# Reading an antibody interface one mutation at a time

The target is a secretion system C-terminal sorting domain-containing protein from the Chryseobacterium group; domains of this type direct proteins to the type IX secretion machinery. Every structure and binding effect described here comes from computation, and none has been measured at the bench.

Target sequence: MAVSDVNKVSFKYYPNPVKDILTLSSSEKVNSISIYNVAGQLIKSNKDANTIDMSTLSTGIYLIKTNIGSEIQTFKVIKK

The binder is an antibody Fv, numbered sequentially along each chain.

Starting design: VH: QVQLVQSGAEVKKPGASVKVSCKASGYTFTDYGINWVRQAPGQGLEWMGLILQIFDIANYAQKLQGRVTMTTDTSTSTAYMELRSLRSDDTAVYYCARADDSGYFDYWGQGTLVTVSS VL: DIQMTQSPSSLSASVGDRVTITCKASQNIGKNLGWYQQKPGKAPKRLIYSASTLDSGVPSRFSGSGSGTEFTLTISNLQPEDFATYYCQQIAQLPLTFGQGTKLEIK

Predicted structure:
């Protein structure tokens, strides 16, 4: 038996690069947004919000883990 | 209950490769990053690199770039570190370590001695 | 790369003593410093993370302090089981780096 995970939710995130506020938009509810640095350290997280404030973070690449609908999505952003 | 169990000691000749395994149990394997650290006899700890499974990212220490590959097999909850083109100064105990959300290493494997000698 | 320098490299102390181990970073790392204990033949064990947060199950005689570039590990009321080598580690940026270690000998 083969198992395939193709259950992806369409969403957008902006701006990238981000200076202050990262925004996610989707037809599904954004349940959480978590920001990790490239070492895997959790920096910040929100619940039940489609924005997260990155203004205090240093310049660099950050890894985003977000729960949208019932699915976990991940992506990178550049903080300027 | 968290455990990281590593493969046994290895003796290698210069120019060979070694692949050390690190089998995890007692937690959801894909939720945590795995770091590799080595320690030459009588020396301190040297970070080699990490793999962050949920982000599909691996980062290696620059001095090892090109010689090291870190992978995971989620079906067996096992991390692997392969070091190629071995030299005598690669003789060390190799550790795998789990990082929690703090980014520090909360659980370590028992270590794997790799001896490189002609 | 961020260089971590520990002092002293080794020390001897008696049971009941208070000892202090210092770790200096080559640049500001905020509170992104951890402390590990390693006994001979064993893997390191996490003691303190985020400069001053004591890990679960670590005796309260261990404490950490500092921020920026200078950090200390203090062991009060030294016990025989505290014989070990201690390492600081920065996680502010890649590559992650350790101090060279401080060997603590009891008796």

The starting design sits over target strand residues around Tyr36, Leu63 to Lys65 and Thr74, and over the loop from Val38 to Leu42. VH supplies most of the contacts. In CDR-H2, Phe55 packs across Tyr36, Leu63, Ile64, Lys65 and Thr74, flanked by Leu50, Leu52, Ile54 and Ile57, while Asn59 hydrogen-bonds to the backbone of Val38. In CDR-H3, Asp101 pairs backbone to backbone with Leu42. VL covers the loop with Asn32, Ile91 and Leu94. This design is the first template; a candidate replaces it only if it is predicted to bind better.

## 1. VL Asn32Arg/Ile91Leu

With VL Asn32Arg/Ile91Leu, the antibody is predicted to bind the target much worse, so the template stays. Asn32, in CDR-L1, hydrogen-bonds to target Gln41, and Arg32 still does. In CDR-L3, Ile91 packs against Gln41, whereas Leu91 reaches it through a backbone hydrogen bond. VH Asp101 also loses its packing on Leu42. Arginine's added size and charge may disturb the fit, but the two mutations cannot be separated.

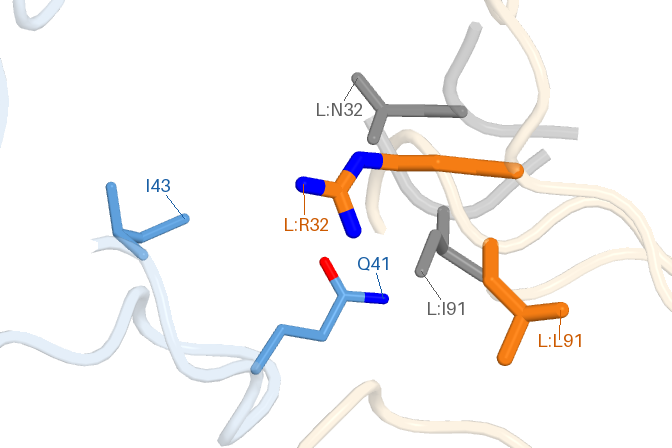
VL Asn32Arg/Ile91Leu near target Gln41 and Ile43, with the old side chains gray, the new ones orange and the target residues blue. Here and below, any dashes link polar atoms that lie close in one sampled model; the discussion ignores those that don't recur across predictions.

## 2. VH Phe55Tyr/Gly103Tyr

Taken alone, the VH Phe55Tyr/Gly103Tyr candidate may well bind the target far less tightly than the template, which is kept. Phe55 is the broadest contact in CDR-H2, and Gly103 in CDR-H3 only grazes Gln41. The model of the candidate is too uncertain to read new contacts. Tyrosine puts a polar hydroxyl on a greasy ring at 55 and a large side chain where 103 had none; either could be responsible.

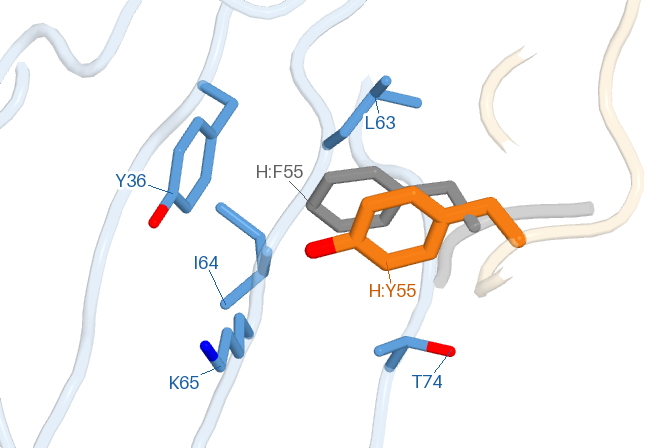
VH Phe55Tyr, laid onto the earlier design's pose, near target Tyr36, Leu63, Ile64, Lys65 and Thr74.

## 3. VH Asp101Phe/Gly103Thr

After VH Asp101Phe/Gly103Thr, the antibody is expected to show a large loss in affinity relative to the template, which carries on unchanged. Both residues lie in CDR-H3. Asp101 packs on Leu42 and shares a backbone pairing with it, while Gly103 makes only slight contact with Gln41. Neither new side chain is placed reliably. Added bulk in this tight loop is a plausible cause, though the blame cannot be divided.

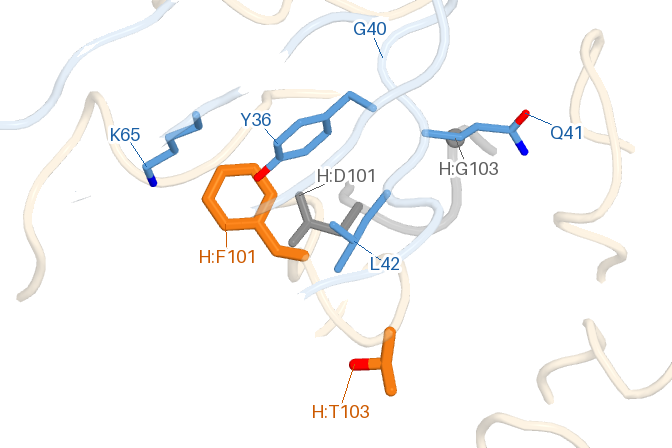
VH Asp101Phe/Gly103Thr near target Tyr36, Gly40, Gln41, Leu42 and Lys65.

## 4. VH Asp100Phe/Ser102Asn

VH Asp100Phe/Ser102Asn is a pair predicted to make the antibody bind the target much worse, and the template holds. In the template these CDR-H3 residues lie at the edge of the contact, Asp100 near Gly40 and Ser102 near Gln41. The candidate's interface is not modelled with confidence. Phe100 swaps a small charged side chain for a large greasy one, which may suit this edge poorly, but Asn102 could contribute too.

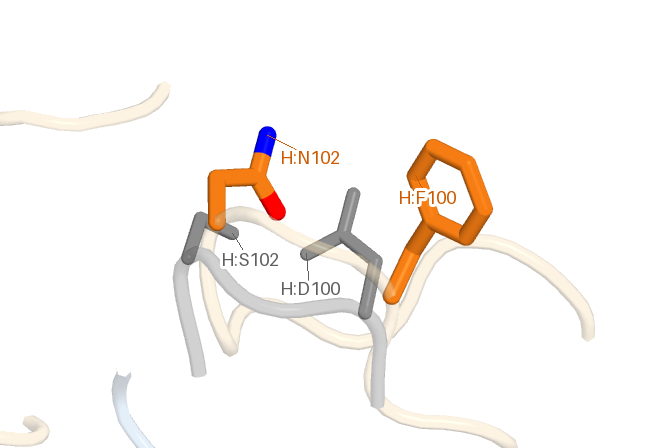
VH Asp100Phe/Ser102Asn, laid onto the earlier design's pose, with no target residue close enough to be drawn.

## 5. VH Ile54Tyr

Taken alone, the VH Ile54Tyr candidate may well bind the target far less tightly than the template, so the mutation is not carried forward. In CDR-H2, Ile54 packs on target Lys65. Tyr54 keeps that contact and adds Ile72 and Thr74. The contact list therefore does not explain the prediction; perhaps the larger, more polar ring fits only at a cost the contacts do not show.

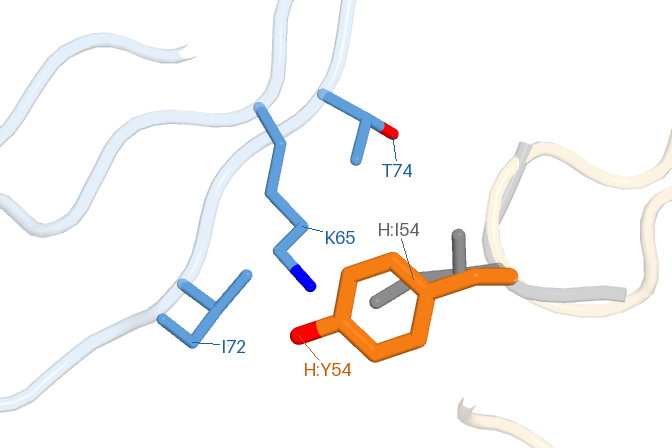
VH Ile54Tyr near target Lys65, Ile72 and Thr74.

## 6. VH Leu52Gly/Asn59Ser

After VH Leu52Gly/Asn59Ser, the antibody is expected to show a large loss in affinity relative to the template, which remains in place. Leu52 packs on Ala39 and Gly40, and the Asn59 side chain hydrogen-bonds to the backbone of Val38. Glycine removes the greasy side chain at 52, and serine is shorter than asparagine at 59. Losing either contact could hurt, but the candidate's pose is too uncertain to confirm which matters.

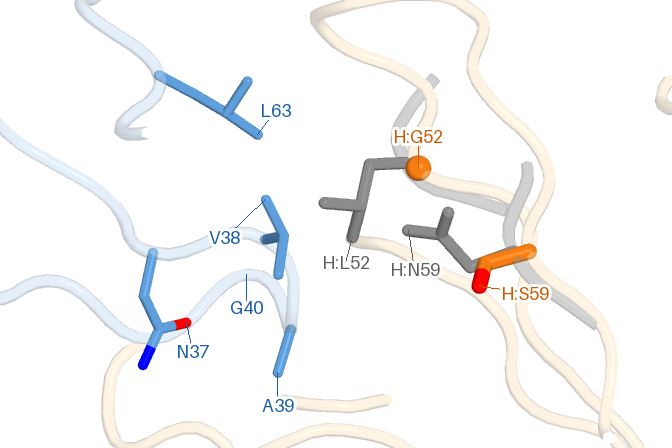
VH Leu52Gly/Asn59Ser, laid onto the earlier design's pose, near target Asn37, Val38, Ala39, Gly40 and Leu63.

## 7. VH Leu52Tyr/Ser102Asn

VH Leu52Tyr/Ser102Asn is predicted to make the antibody bind the target much worse, and the template is retained. Position 52 now receives a bulky aromatic ring in place of the leucine that packs on Ala39 and Gly40, while Ser102 again becomes asparagine beside Gln41. No dependable new contacts emerge from the model. Tyrosine may be too large for the space over this loop, though Asn102 is an equally open suspect.

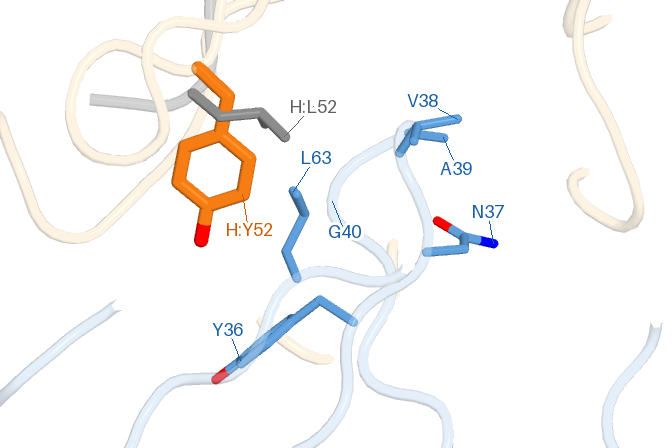
VH Leu52Tyr near target Tyr36, Asn37, Val38, Ala39, Gly40 and Leu63.

## 8. VH Leu52Met/Ile57His

Taken together, VH Leu52Met/Ile57His may well bind the target more tightly than the template, and this candidate becomes the new template. Met52 keeps its packing on Gly40, gives up Ala39, and gains Val38 and Leu63. At 57, isoleucine packs on Leu63 and Lys76; His57 keeps Leu63, leaves Lys76, and adds both packing on Val38 and a side-chain hydrogen bond to its backbone. Both changes bring contact with Val38, a likely reason for the gain, but their shares are unknown.

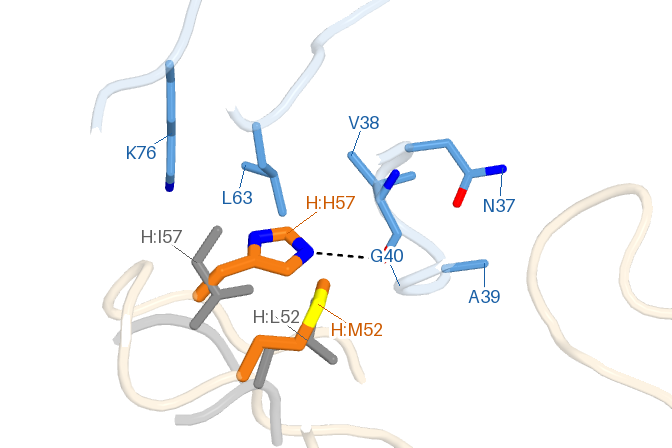
VH Leu52Met/Ile57His near target Asn37, Val38, Ala39, Gly40, Leu63 and Lys76.

## 9. VH Gly103Ala with VL Leu96Tyr

After VH Gly103Ala and VL Leu96Tyr, the antibody is expected to show a large loss in affinity relative to the new template, which stays. Ala103 now packs on Gln41, and the Tyr96 side chain hydrogen-bonds to the backbone of Ala39. Elsewhere, VH Asp31 gains a salt bridge with Lys65, VH Asn59 a bond to the Val38 backbone, and VL Ile91 a backbone bond to Gln41. Against these stand the lost Ile54 backbone bond to Thr74, the VL Asn32 bond to Gln41 and the VL Leu94 packing on Val38. The added bulk may shift the binding pose, trading established contacts for new ones.

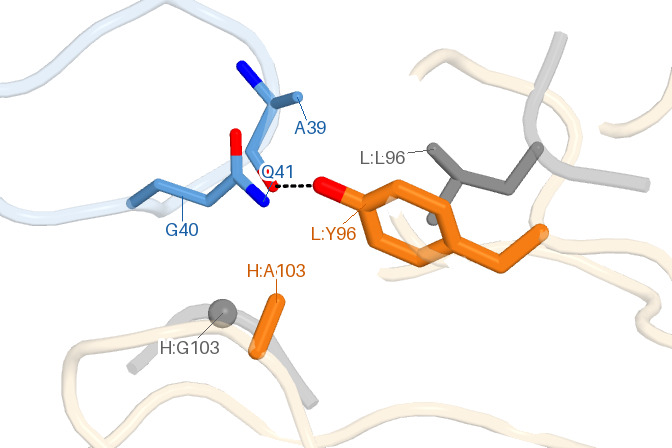
VL Leu96Tyr and VH Gly103Ala near target Ala39, Gly40 and Gln41.

## 10. VH His57Phe

VH His57Phe is predicted to make the antibody bind the target better, and it joins Leu52Met in the template. Phe57 gives up the histidine's hydrogen bond to the Val38 backbone but still packs on Val38 and Leu63. A greasier ring probably suits these two greasy neighbors better, enough to outweigh the lost bond.

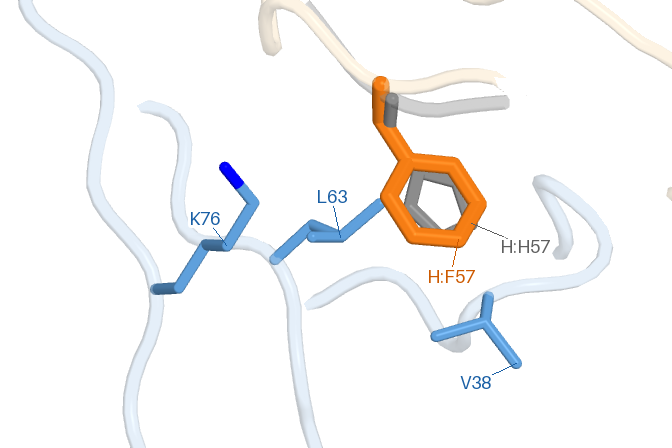
VH His57Phe near target Val38, Leu63 and Lys76.

## 11. VH Asp101Asn

Taken alone, the VH Asp101Asn candidate may well bind the target about as tightly as the template, which is left as it is. Asn101 keeps both the backbone pairing with Leu42 and the packing on it. The side chains are similar in size, so the negative charge appears to matter little here.

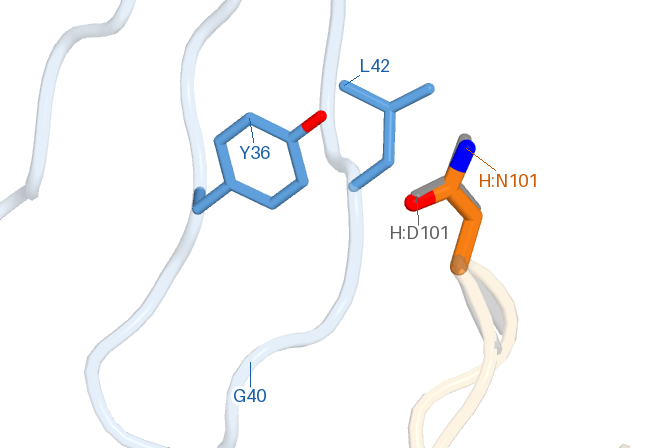
VH Asp101Asn near target Tyr36, Gly40 and Leu42.

## 12. VH Asp100Ser

After VH Asp100Ser, the antibody is expected to show a plain loss in affinity relative to the template, so aspartate remains. Both side chains only skim Gly40, and the contacts offer no explanation. Losing a negative charge near a lysine-rich target may weaken a longer-range attraction.

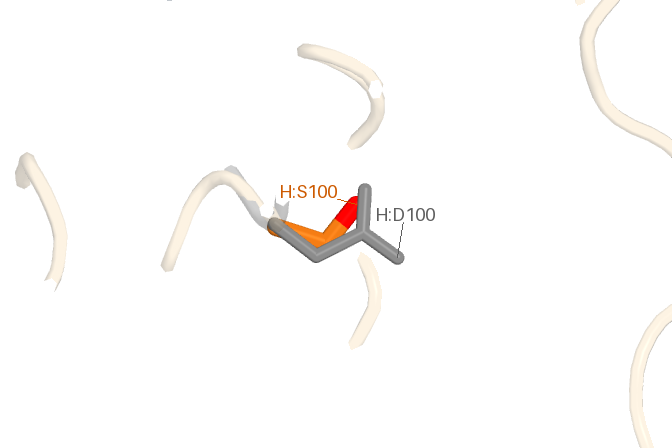
VH Asp100Ser, with no target residue close enough to be drawn.

## 13. VH Asp101Asn with VL Leu96Gly

VH Asp101Asn with VL Leu96Gly is predicted to make the antibody bind the target much worse, and the template is kept. Asn101 again preserves its contacts with Leu42, and by itself it is predicted to be neutral. Suspicion therefore falls on Gly96, which loses leucine's light touch on Ala39. Glycine may also loosen CDR-L3, since so slight a contact hardly accounts for a large loss.

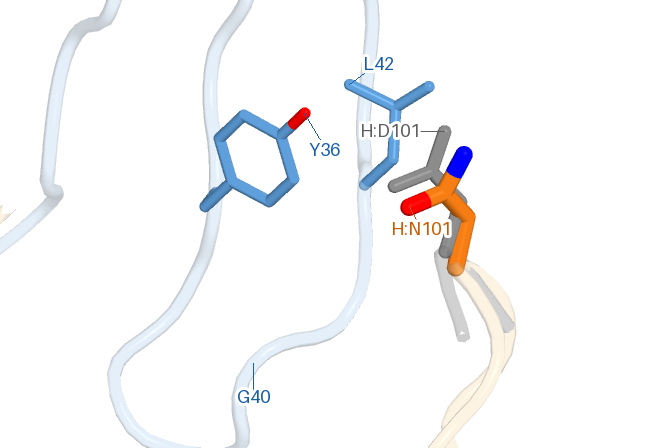
VH Asp101Asn near target Tyr36, Gly40 and Leu42.

## 14. VH Phe57Asn with VL Ile91His

Taken together, VH Phe57Asn and VL Ile91His may well bind the target far less tightly than the template, which stands. Phe57 packs on Val38 and Leu63, while VL Ile91 sits lightly against Ala39 and Gln41. The candidate's contacts cannot be read with confidence. Asparagine is small and polar where a greasy ring had been, a plausible source of trouble, but His91 may share in it.

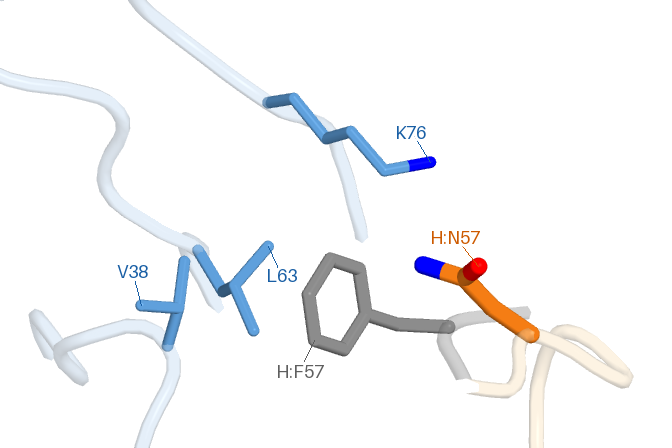
VH Phe57Asn, laid onto the earlier design's pose, near target Val38, Leu63 and Lys76.

## 15. VH Ile54His

After VH Ile54His, the antibody is expected to show a plain loss in affinity relative to the template, so isoleucine stays. His54 retains the backbone hydrogen bond to Thr74 but no longer packs on Lys65. The more polar ring is probably a poorer partner for the lysine's long carbon chain.

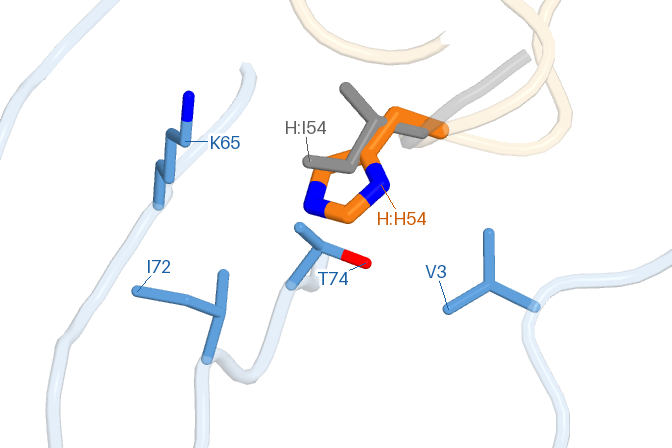
VH Ile54His near target Val3, Lys65, Ile72 and Thr74.

## The final design and what this target wants

The best design carries VH Leu52Met and Ile57Phe, and is predicted to bind far better than the starting design.

Final design: VH: QVQLVQSGAEVKKPGASVKVSCKASGYTFTDYGINWVRQAPGQGLEWMGLIMQIFDFANYAQKLQGRVTMTTDTSTSTAYMELRSLRSDDTAVYYCARADDSGYFDYWGQGTLVTVSS VL: DIQMTQSPSSLSASVGDRVTITCKASQNIGKNLGWYQQKPGKAPKRLIYSASTLDSGVPSRFSGSGSGTEFTLTISNLQPEDFATYYCQQIAQLPLTFGQGTKLEIK

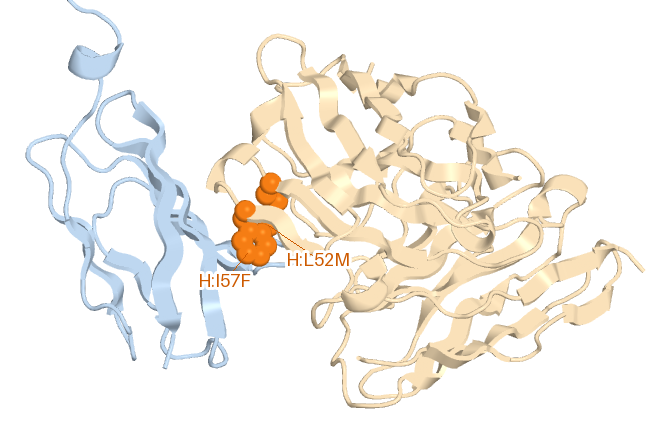
The whole final complex, with the target pale blue, the binder pale orange and the side chains that differ from the start shown as orange spheres.

The predictions favor a greasy CDR-H2 laid over Val38, Leu63 and Lys65. At VH 57, phenylalanine is preferred to histidine; asparagine fares badly, though only alongside a second mutation. At VH 54, isoleucine is the choice, since tyrosine and histidine each lose on their own. At VH 52, a flexible, medium-sized greasy side chain such as methionine looks suitable, while glycine and tyrosine appear only in losing pairs. Phe55 is best left alone, with the caution that its one replacement was also paired.

In CDR-H3, the backbone pairing of residue 101 with Leu42 is worth keeping, and aspartate or asparagine serves equally well there. Asp100 should stay, despite its faint contact. Small residues at 102 and 103 are the safer choice, because every change there comes with a large predicted loss, always in company. In VL, Leu96 deserves to be kept, most clearly over glycine. Asn32 and Ile91 also look best unchanged, although neither has been tested alone. Above all, new contacts are no guarantee: Tyr54 gains them and is still predicted to bind much worse.